Researcher: An arginine ringed by binder side chains marks this site on a thiamin pyrophosphokinase thiamin-binding domain-containing protein from a Chloroflexota bacterium.

The target is: MLLLAEGPRVSAVRGGTTMRVIRDGERIALEGETGDLVSLVPLGGDAEGVRTDGLRYALRDETLRFARARGVSNEIVERPAAVGLTRGALLVVTSRRRGI

The starting nanobody is: QVQLQESGGGLVQPGGSLRLSCTASESLESIINMGWYRQISGKERELVARILISSGKTDYSDSVKGRFTITRDNTKNTVYLQMNSLKRGDTAVYYCNAWKLVGELVDDIWGQGTQVTVSS

This is the structural model for those sequences.
Amino acid sequence: MLLLAEGPRVSAVRGGTTMRVIRDGERIALEGETGDLVSLVPLGGDAEGVRTDGLRYALRDETLRFARARGVSNEIVERPAAVGLTRGALLVVTSRRRGI
Amino acid sequence: QVQLQESGGGLVQPGGSLRLSCTASESLESIINMGWYRQISGKERELVARILISSGKTDYSDSVKGRFTITRDNTKNTVYLQMNSLKRGDTAVYYCNAWKLVGELVDDIWGQGTQVTVSS
């Protein structure tokens, strides 16, 4: 749970969950499949200029406010999916959508 | 290195139409999305329209919905922006933009921009 406190580009996989940190001007393709859940969590301040593609709720260079602290829930609906930001730090959590 | 070549800008009267083109220097196979941003003088660059290359799904800013249409031609590595019912407020430099997948990273690629002027 706390094992993800290491430096940038931290990746962890646990039970179908992947976590990545991106910072100022970075952009990544999301790992995961259509239907997987994606959470975007500002770290240490607001995340500015957040832009996504391939997710159910598109973000168009928007600010995700740190004061809300909960992150923004989303879902991969097309591949390839991607996320980036212009300023700040963003934790990107991708979770497999488990069947029953 | 992907290059984006814009064309089709110019001067037009209010109510007129223009069509912008943006051609990539290589196949769109690794391109996630392409589209258009504009910079109105004194303002920050803003989204106009985008198209997801794989599905053709489009996204428009509210200010251009119903007036502008983005389309793609994958065989020509080109996207088009049809701009109808142009208004003076549409005057801007229009920039083609693409996100290209490179391994697990995404490159942000911009054209040089083309001026669109709507004058009364």
């Amino acid at each position: 749970m706390l094992l993800l406190a290491e430096g940038p580009r931290v990746s962890a996989v646990r039970g179908g969950t992947t976590m990545r940190v991106i910072r100022d001007g970075e952009r990544i393709a999301l790992e995961g499949e259509t239907g997987d859940l994606v959470s975007l969590v500002p770290l240490g301040g607001d995340a500015e200029g957040v832009r996504t593609d391939g997710l159910r709720y598109a973000l168009r260079d928007e600010t995700l406010r740190f004061a809300r602290a909960r992150g923004v829930s989303n879902e991969i609906v097309e591949r390839p999916a991607a996320v980036g930001l212009t300023r700040g730090a963003l934790l990107v959590v991708t979770s497999r959508r488990r069947g029953i | 290195q992907v290059q984006l070549q814009e064309s089709g800008g110019g001067l037009v009267q209010p109510g007129g139409s223009l069509r912008l083109s943006c051609t990539a220097s290589e196949s769109l196979e690794s391109i996630i999305n392409m589209g258009w941003y504009r910079q109105i003088s004194g303002k920050e660059r803003e989204l106009v329209a985008r198209i997801l290359i794989s599905s053709g799904k489009t996204d428009y800013s509210d200010s251009v919905k119903g007036r502008f249409t983005i389309t793609r031609d994958n065989t020509k590595n080109t996207v088009y922006l049809q701009m109808n019912s142009l208004k003076r407020g549409d005057t801007a430099v229009y920039y083609c933009n693409a996100w290209k997948l490179v391994g697990e990273l995404v490159d942000d690629i911009w054209g040089q921009g083309t001026q669109v002027t709507v004058s009364s």

Modeller: That is target R51, met by binder N33, Y37, N97 and W99. Numbering is sequential along each chain, with no antibody scheme. All structures and outcomes here are computed, not measured. Each candidate makes replacements in the best binder so far, the reference, and is carried forward only if it improves on it.

Researcher: Would you expect S to E at position 55, N to L at 97 and L to R at 105 to loosen the hold?

Modeller: Yes, the predicted hold loosens greatly. Binder S55 and N97 originally hydrogen-bond to target E78 and R51, respectively. Glutamate may repel the first and leucine cannot bond to the second, but there is no reliable pose to show which replacement matters.

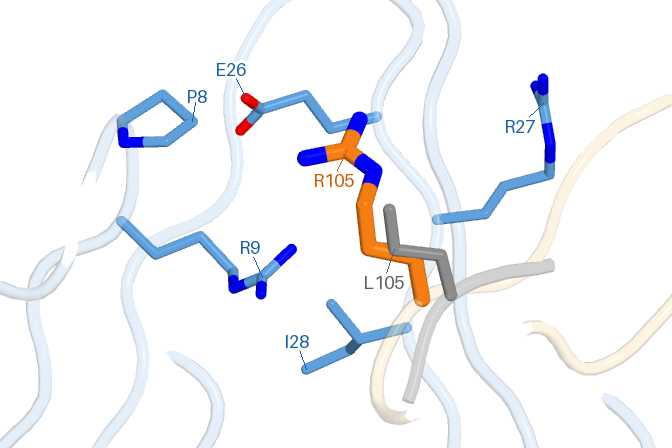
L to R at position 105 near target R9, R27 and I28, with the old side chain gray, the new orange and target residues blue. Dashes in these pictures mark polar contacts in a single prediction; the text follows the consensus of the predictions, so the two can differ.

Researcher: With R to A at position 50, D to E at 59 and L to E at 105, how would the binder fare?

Modeller: It is predicted to roughly match the reference, which stays. Alanine gives up a salt bridge to target D53 but removes a like charge beside R51. Position 59 still pairs with target R60, and 105 now pairs with R9, so gains and losses may cancel.

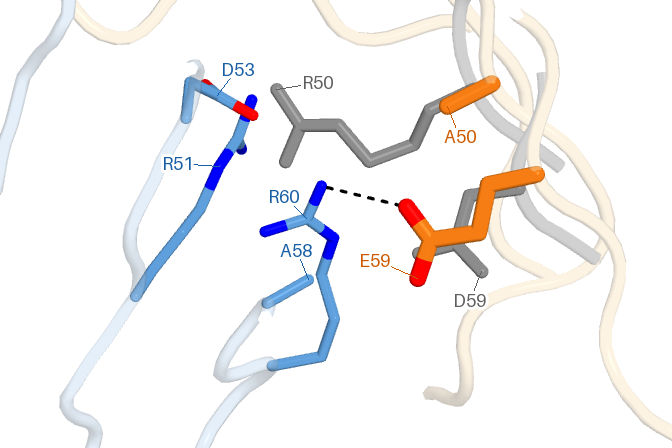
R to A at position 50 and D to E at 59, near target R51, D53 and R60.

Researcher: Should I expect R to D at position 50 to boost binding?

Modeller: Yes, a boost is predicted, and this becomes the reference. This CDR2 residue trades a salt bridge to target D53 for one to R60 and no longer puts positive charge beside R51. That apparently outweighs having an acid near target D53.

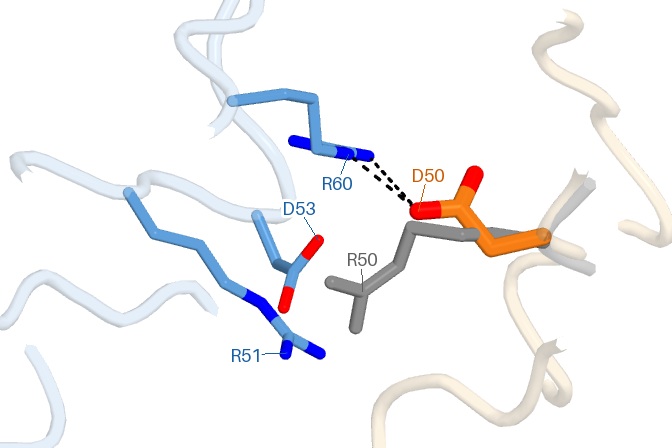
R to D at position 50, near target R51, D53 and R60.

Researcher: True or false: D to R at position 50, E to K at 104 and D to F at 107 would cost some binding.

Modeller: True, predicted binding falls. Position 50 undoes the previous replacement, which may be explanation enough. In CDR3, lysine bridges to target E31 but faces R20, the glutamate's former partner, with a like charge. Position 107 only grazes target R27 either way.

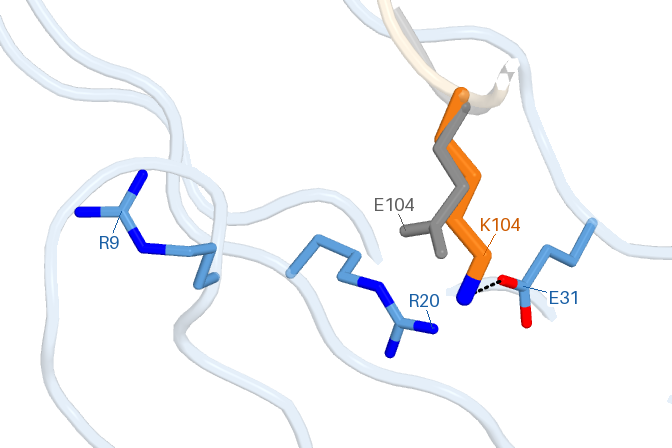
E to K at position 104, near target R20 and E31.

Researcher: Would S to A at position 55, D to E at 59 and D to G at 107 loosen the hold?

Modeller: Yes, the modelled hold is far looser. Alanine rests against target E78 without serine's hydrogen bond, glutamate settles against A58, and position 107 remains peripheral. The lost bond or a floppier CDR3 could contribute, but the contacts hardly explain so large a drop.

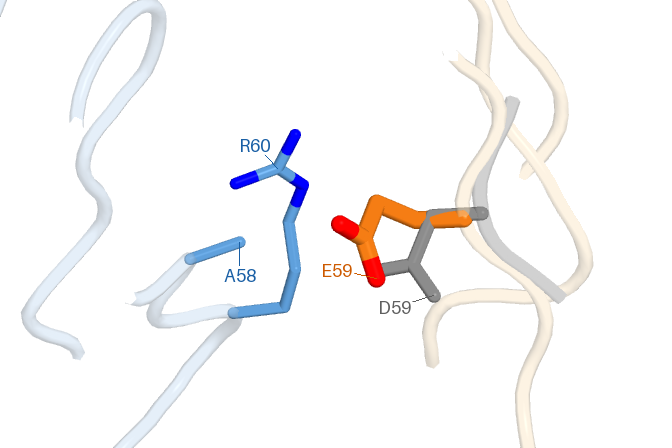
D to E at position 59, near target A58 and R60.

Researcher: Were the binder to carry S to A at position 55, D to R at 59 and D to Y at 108, how would it fare?

Modeller: Far worse than the reference in the prediction, with no dependable pose. Alanine cannot hydrogen-bond to target E78, arginine could repel R60, and tyrosine adds bulk beside R27. Both candidates with alanine at 55 fall sharply, though neither isolates it.

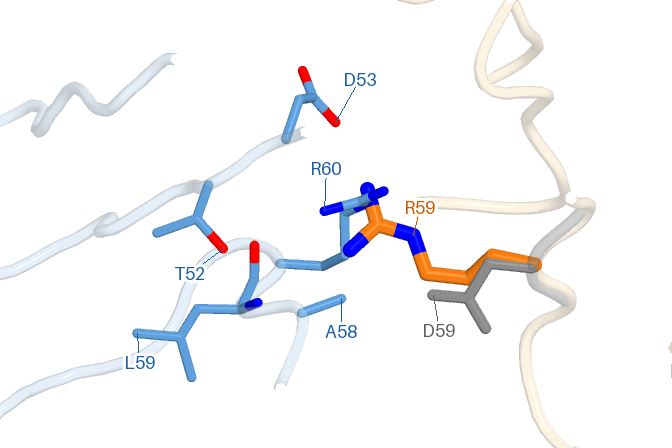
D to R at position 59, laid onto the reference pose near target A58 and R60.

Researcher: Should I expect a boost from N to Q at position 97 and V to Q at 106?

Modeller: No, expect a steep decline. In the reference, binder N97 hydrogen-bonds to target R51, while binder V106 lies against target R27 and I28. Longer glutamines may fit neither spot, although the candidate's placement is too uncertain to tell.

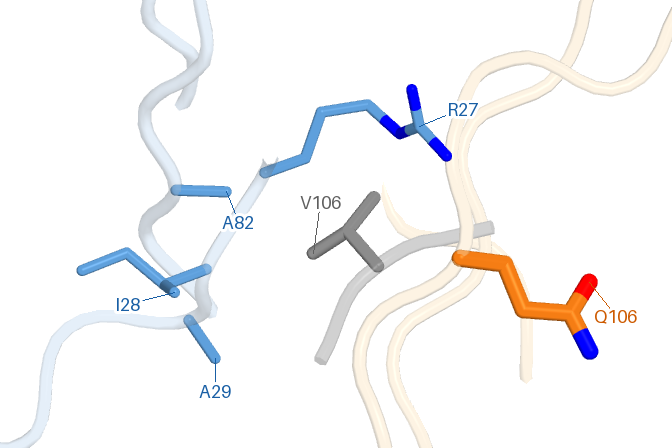
V to Q at position 106, laid onto the reference pose near target R27, I28 and A29.

Researcher: True or false: I to A at position 32 and E to D at 104 would cost some binding.

Modeller: True, some modelled binding is lost. Aspartate keeps the salt bridge to target R20 and the backbone bond to A29. In CDR1, alanine scarcely reaches target D53 and P80, which isoleucine covers, so lost packing seems the likelier cause.

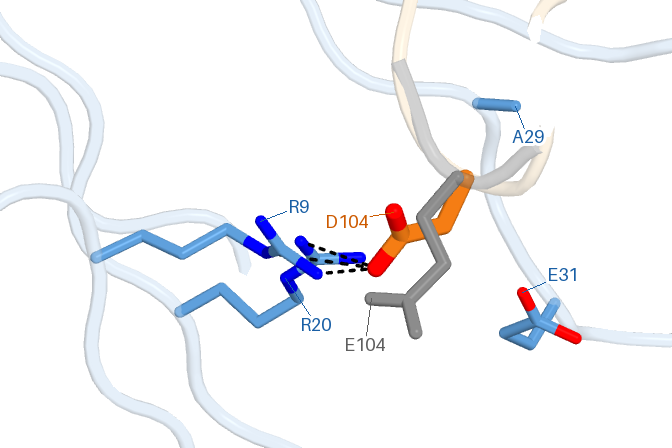
E to D at position 104, near target R20, A29 and E31.

Researcher: Would you expect N to G at position 33 to loosen the hold?

Modeller: Yes, the predicted hold loosens drastically, and no trustworthy pose emerges. This CDR1 asparagine hydrogen-bonds to both target R51 and D53, as an amide can accept and donate at once. Glycine has no side chain, so it probably removes a central anchor.

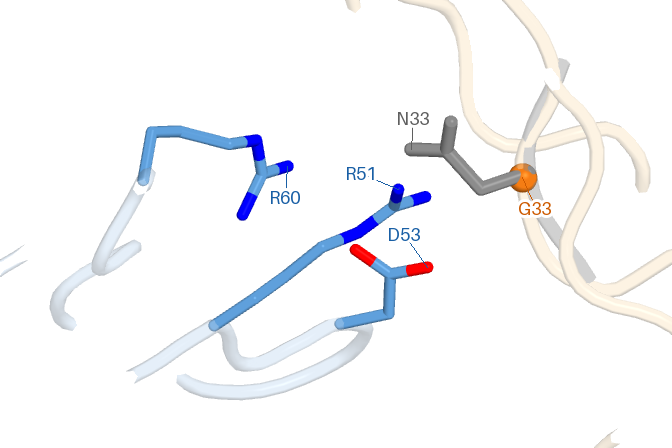
N to G at position 33, near target R51 and D53.

Researcher: How would the binder fare with D to R at position 50, L to R at 52 and K to R at 100?

Modeller: Better, by prediction, making this the new reference. Where leucine simply rests against target D53 and E78, binder R52 forms salt bridges to both and hydrogen-bonds to the backbone of target R79 and P80. That plausibly drives the gain, though it is not isolated. Position 50 exchanges its bridge to target R60 for a bond to the T52 backbone, and position 100 makes no lasting contact.

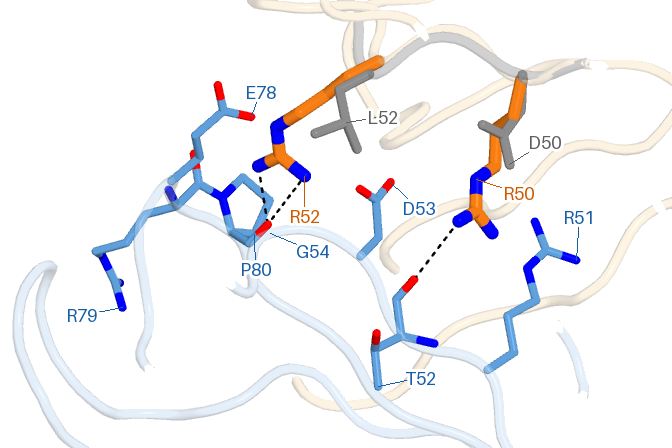
L to R at position 52 and D to R at 50, near target T52, D53, E78, R79 and P80.

Researcher: Should I expect W to Q at position 99 and L to V at 101 to boost binding?

Modeller: No, expect a large decline. The CDR3 tryptophan spans target R27, R51, D53, A82 and V83, whereas glutamine only brushes R27 and D53. Binder N33 and Y37 also lose their bonds to target R51. Valine still contacts target P80, so suspicion falls on position 99.

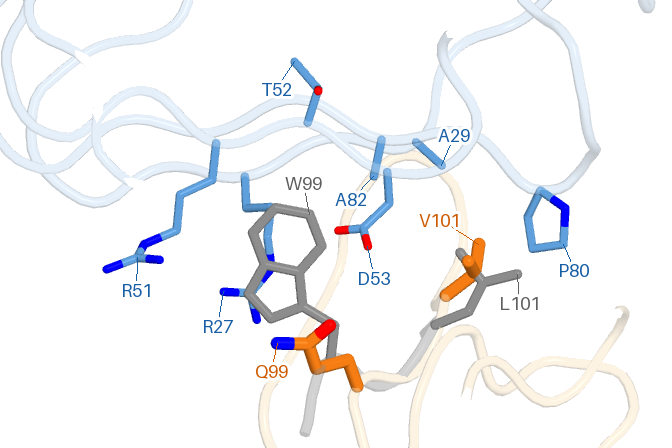
W to Q at position 99 and L to V at 101, near target R27, R51, P80 and A82.

Researcher: True or false: W to F at position 99 and E to R at 104 would cost some binding.

Modeller: True, and the computed loss is large. Phenylalanine reaches only target R51 and A82, suggesting that a smaller ring cannot cover the patch. Arginine also gives up the pairing with target R20 for one with E31, so the blame may be shared.

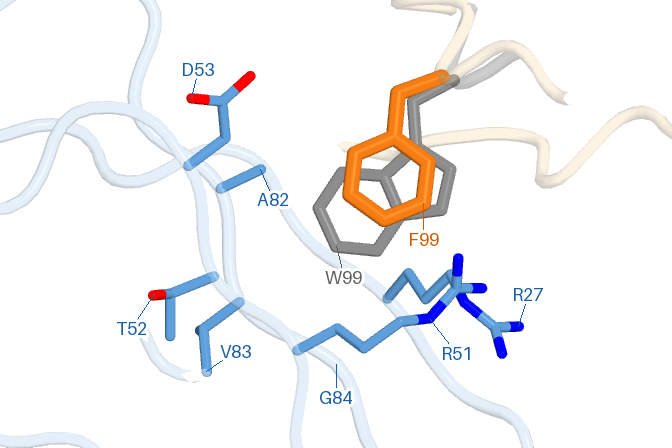
W to F at position 99, near target R27, R51, A82 and V83.

Researcher: Would D to E at position 59 and L to F at 101 loosen the hold?

Modeller: Yes, it is predicted to loosen. Glutamate retains the bridge to target R60, and phenylalanine touches A29 as well as P80. Binder I32 and Y37 lose some packing, so the larger residues may unsettle the fit elsewhere.

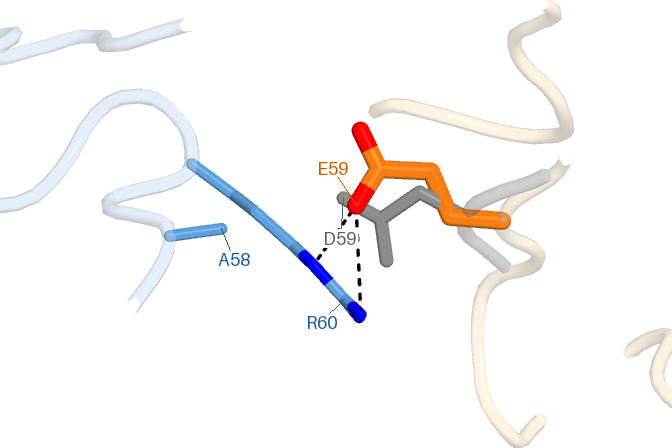
D to E at position 59, near target A58 and R60.

Researcher: Were the binder to carry W to D at position 99, how would it fare?

Modeller: It is expected to fare far worse than the reference. Aspartate gains a salt bridge to target R27 but sits near the like charge of D53. The ring's broad coverage disappears, as do the bonds from binder N33 and Y37 to target R51. Tryptophan seems to support that network too.

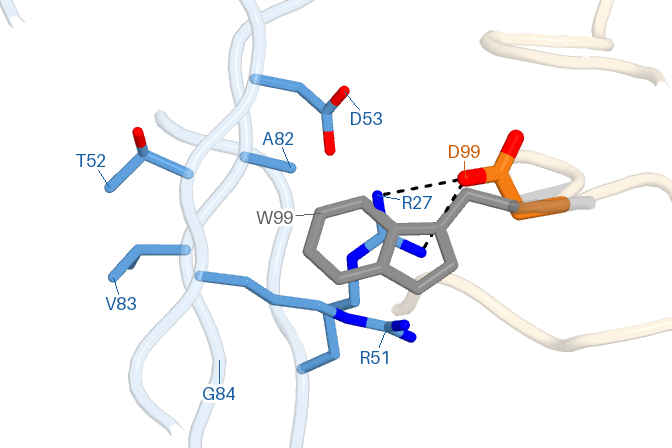
W to D at position 99, near target R27, R51 and D53.

Researcher: Should I expect a boost from R to Y at position 50, R to L at 52 and L to N at 101?

Modeller: No, expect a sharp decline. Tyrosine hydrogen-bonds to target D53 and R60, but leucine forfeits the salt bridges to D53 and E78, and asparagine leaves P80. The new bonds apparently cannot repay those losses.

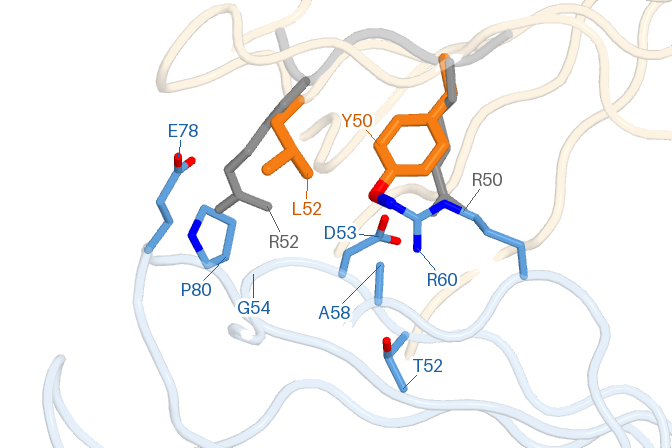
R to L at position 52 and R to Y at 50, near target D53, R60 and E78.

Researcher: True or false: D to Y at position 59 and D to N at 108 would cost some binding.

Modeller: False; it gains predicted binding and becomes the reference. Tyrosine replaces a salt bridge to target R60 with packing, and aromatic rings often suit arginine's flat, charged end. Position 108 lies against target R27 before and after. Neither replacement can take the credit alone.

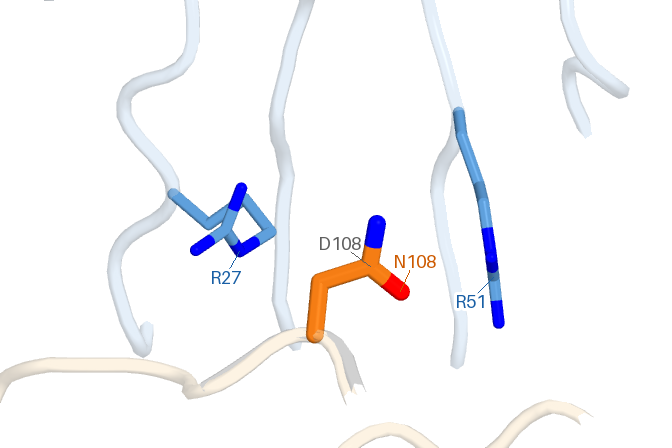
D to N at position 108, near target R27 and R51.

Researcher: Would you expect V to W at position 106 to loosen the hold?

Modeller: Yes, the modelled hold loosens severely. Valine nestles against target R27 and I28 while its backbone pairs with that strand. Tryptophan may be too bulky for this close approach, though no credible pose shows it.

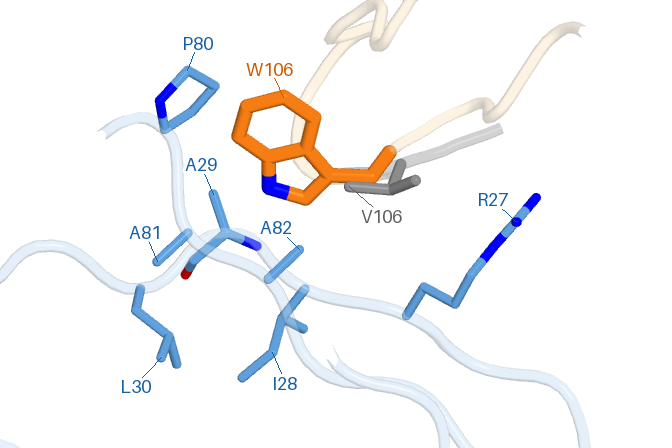
V to W at position 106, near target R27, I28 and A29.

Researcher: How would the binder fare with R to D at position 50 and R to Y at 52?

Modeller: Far worse than the reference, the prediction says. Aspartate bridges to target R60 again. Tyrosine keeps the bonds to the target backbone at R79 and P80 but cannot form salt bridges to D53 and E78. Since aspartate helps earlier, alongside binder L52, the lost charge at 52 is the likelier cause.

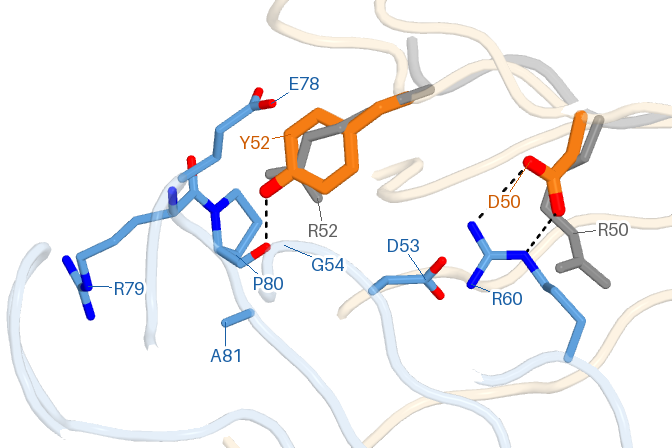
R to Y at position 52 and R to D at 50, near target D53, R60 and E78.

Researcher: Should I expect R to Y at position 50, W to L at 99 and L to F at 105 to boost binding?

Modeller: No, expect a major decline, with no clear placement on the target. Losing tryptophan's coverage would fit the other results at 99. However, position 50 also contacts target R51 in the reference and 105 skims R27 and I28, so either could contribute.

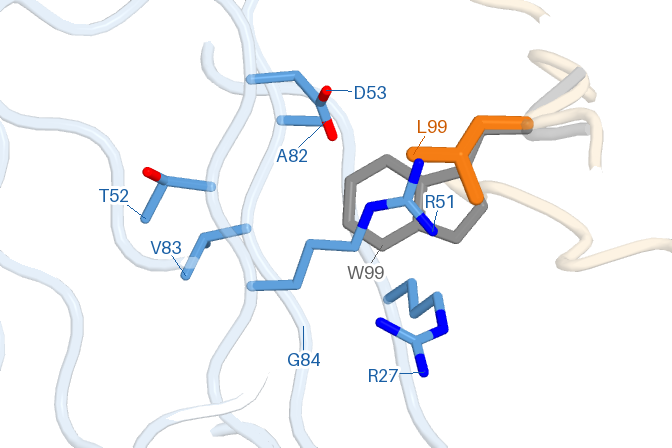
W to L at position 99, near target R27, R51, A82 and V83.

Researcher: Which design is best overall?

Modeller: The one with L to R at position 52, D to Y at 59, K to R at 100 and D to N at 108. It is predicted to be far better than the start, with a confidently modelled interface.

Its sequence is: QVQLQESGGGLVQPGGSLRLSCTASESLESIINMGWYRQISGKERELVARIRISSGKTYYSDSVKGRFTITRDNTKNTVYLQMNSLKRGDTAVYYCNAWRLVGELVDNIWGQGTQVTVSS

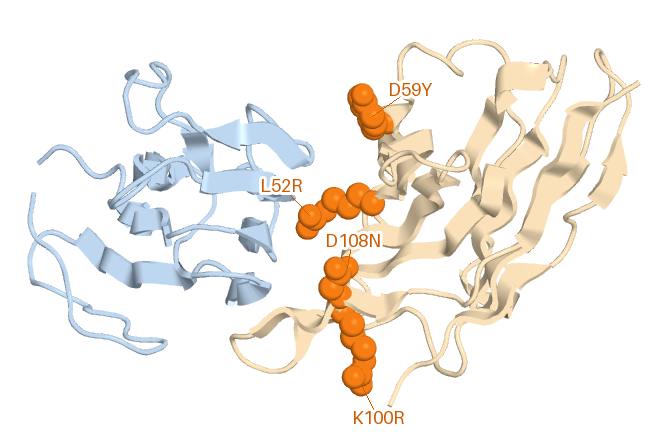
The final complex, with the target pale blue, the binder pale orange and side chains that differ from the start as orange spheres.

Researcher: What does this target want from a binder?

Modeller: The predictions favor a broad tryptophan at 99 over target R27, R51, A82 and V83, an asparagine at 33 linking target R51 and D53, and a compact valine at 106 against the target's R27 strand. Single replacements support all three.

Combined replacements point, less firmly, to arginine at 52 between target D53 and E78, tyrosine at 59 against target R60, and a hydrophobic residue at 32 on target P80. They also favor keeping the small hydrogen-bonding side chains at 55 and 97, and an acid at 104 facing target R20.

They argue against shrinking 99, stripping 33, enlarging 106 or neutralizing the arginine at 52, and against giving up broad packing at the centre for one new salt bridge.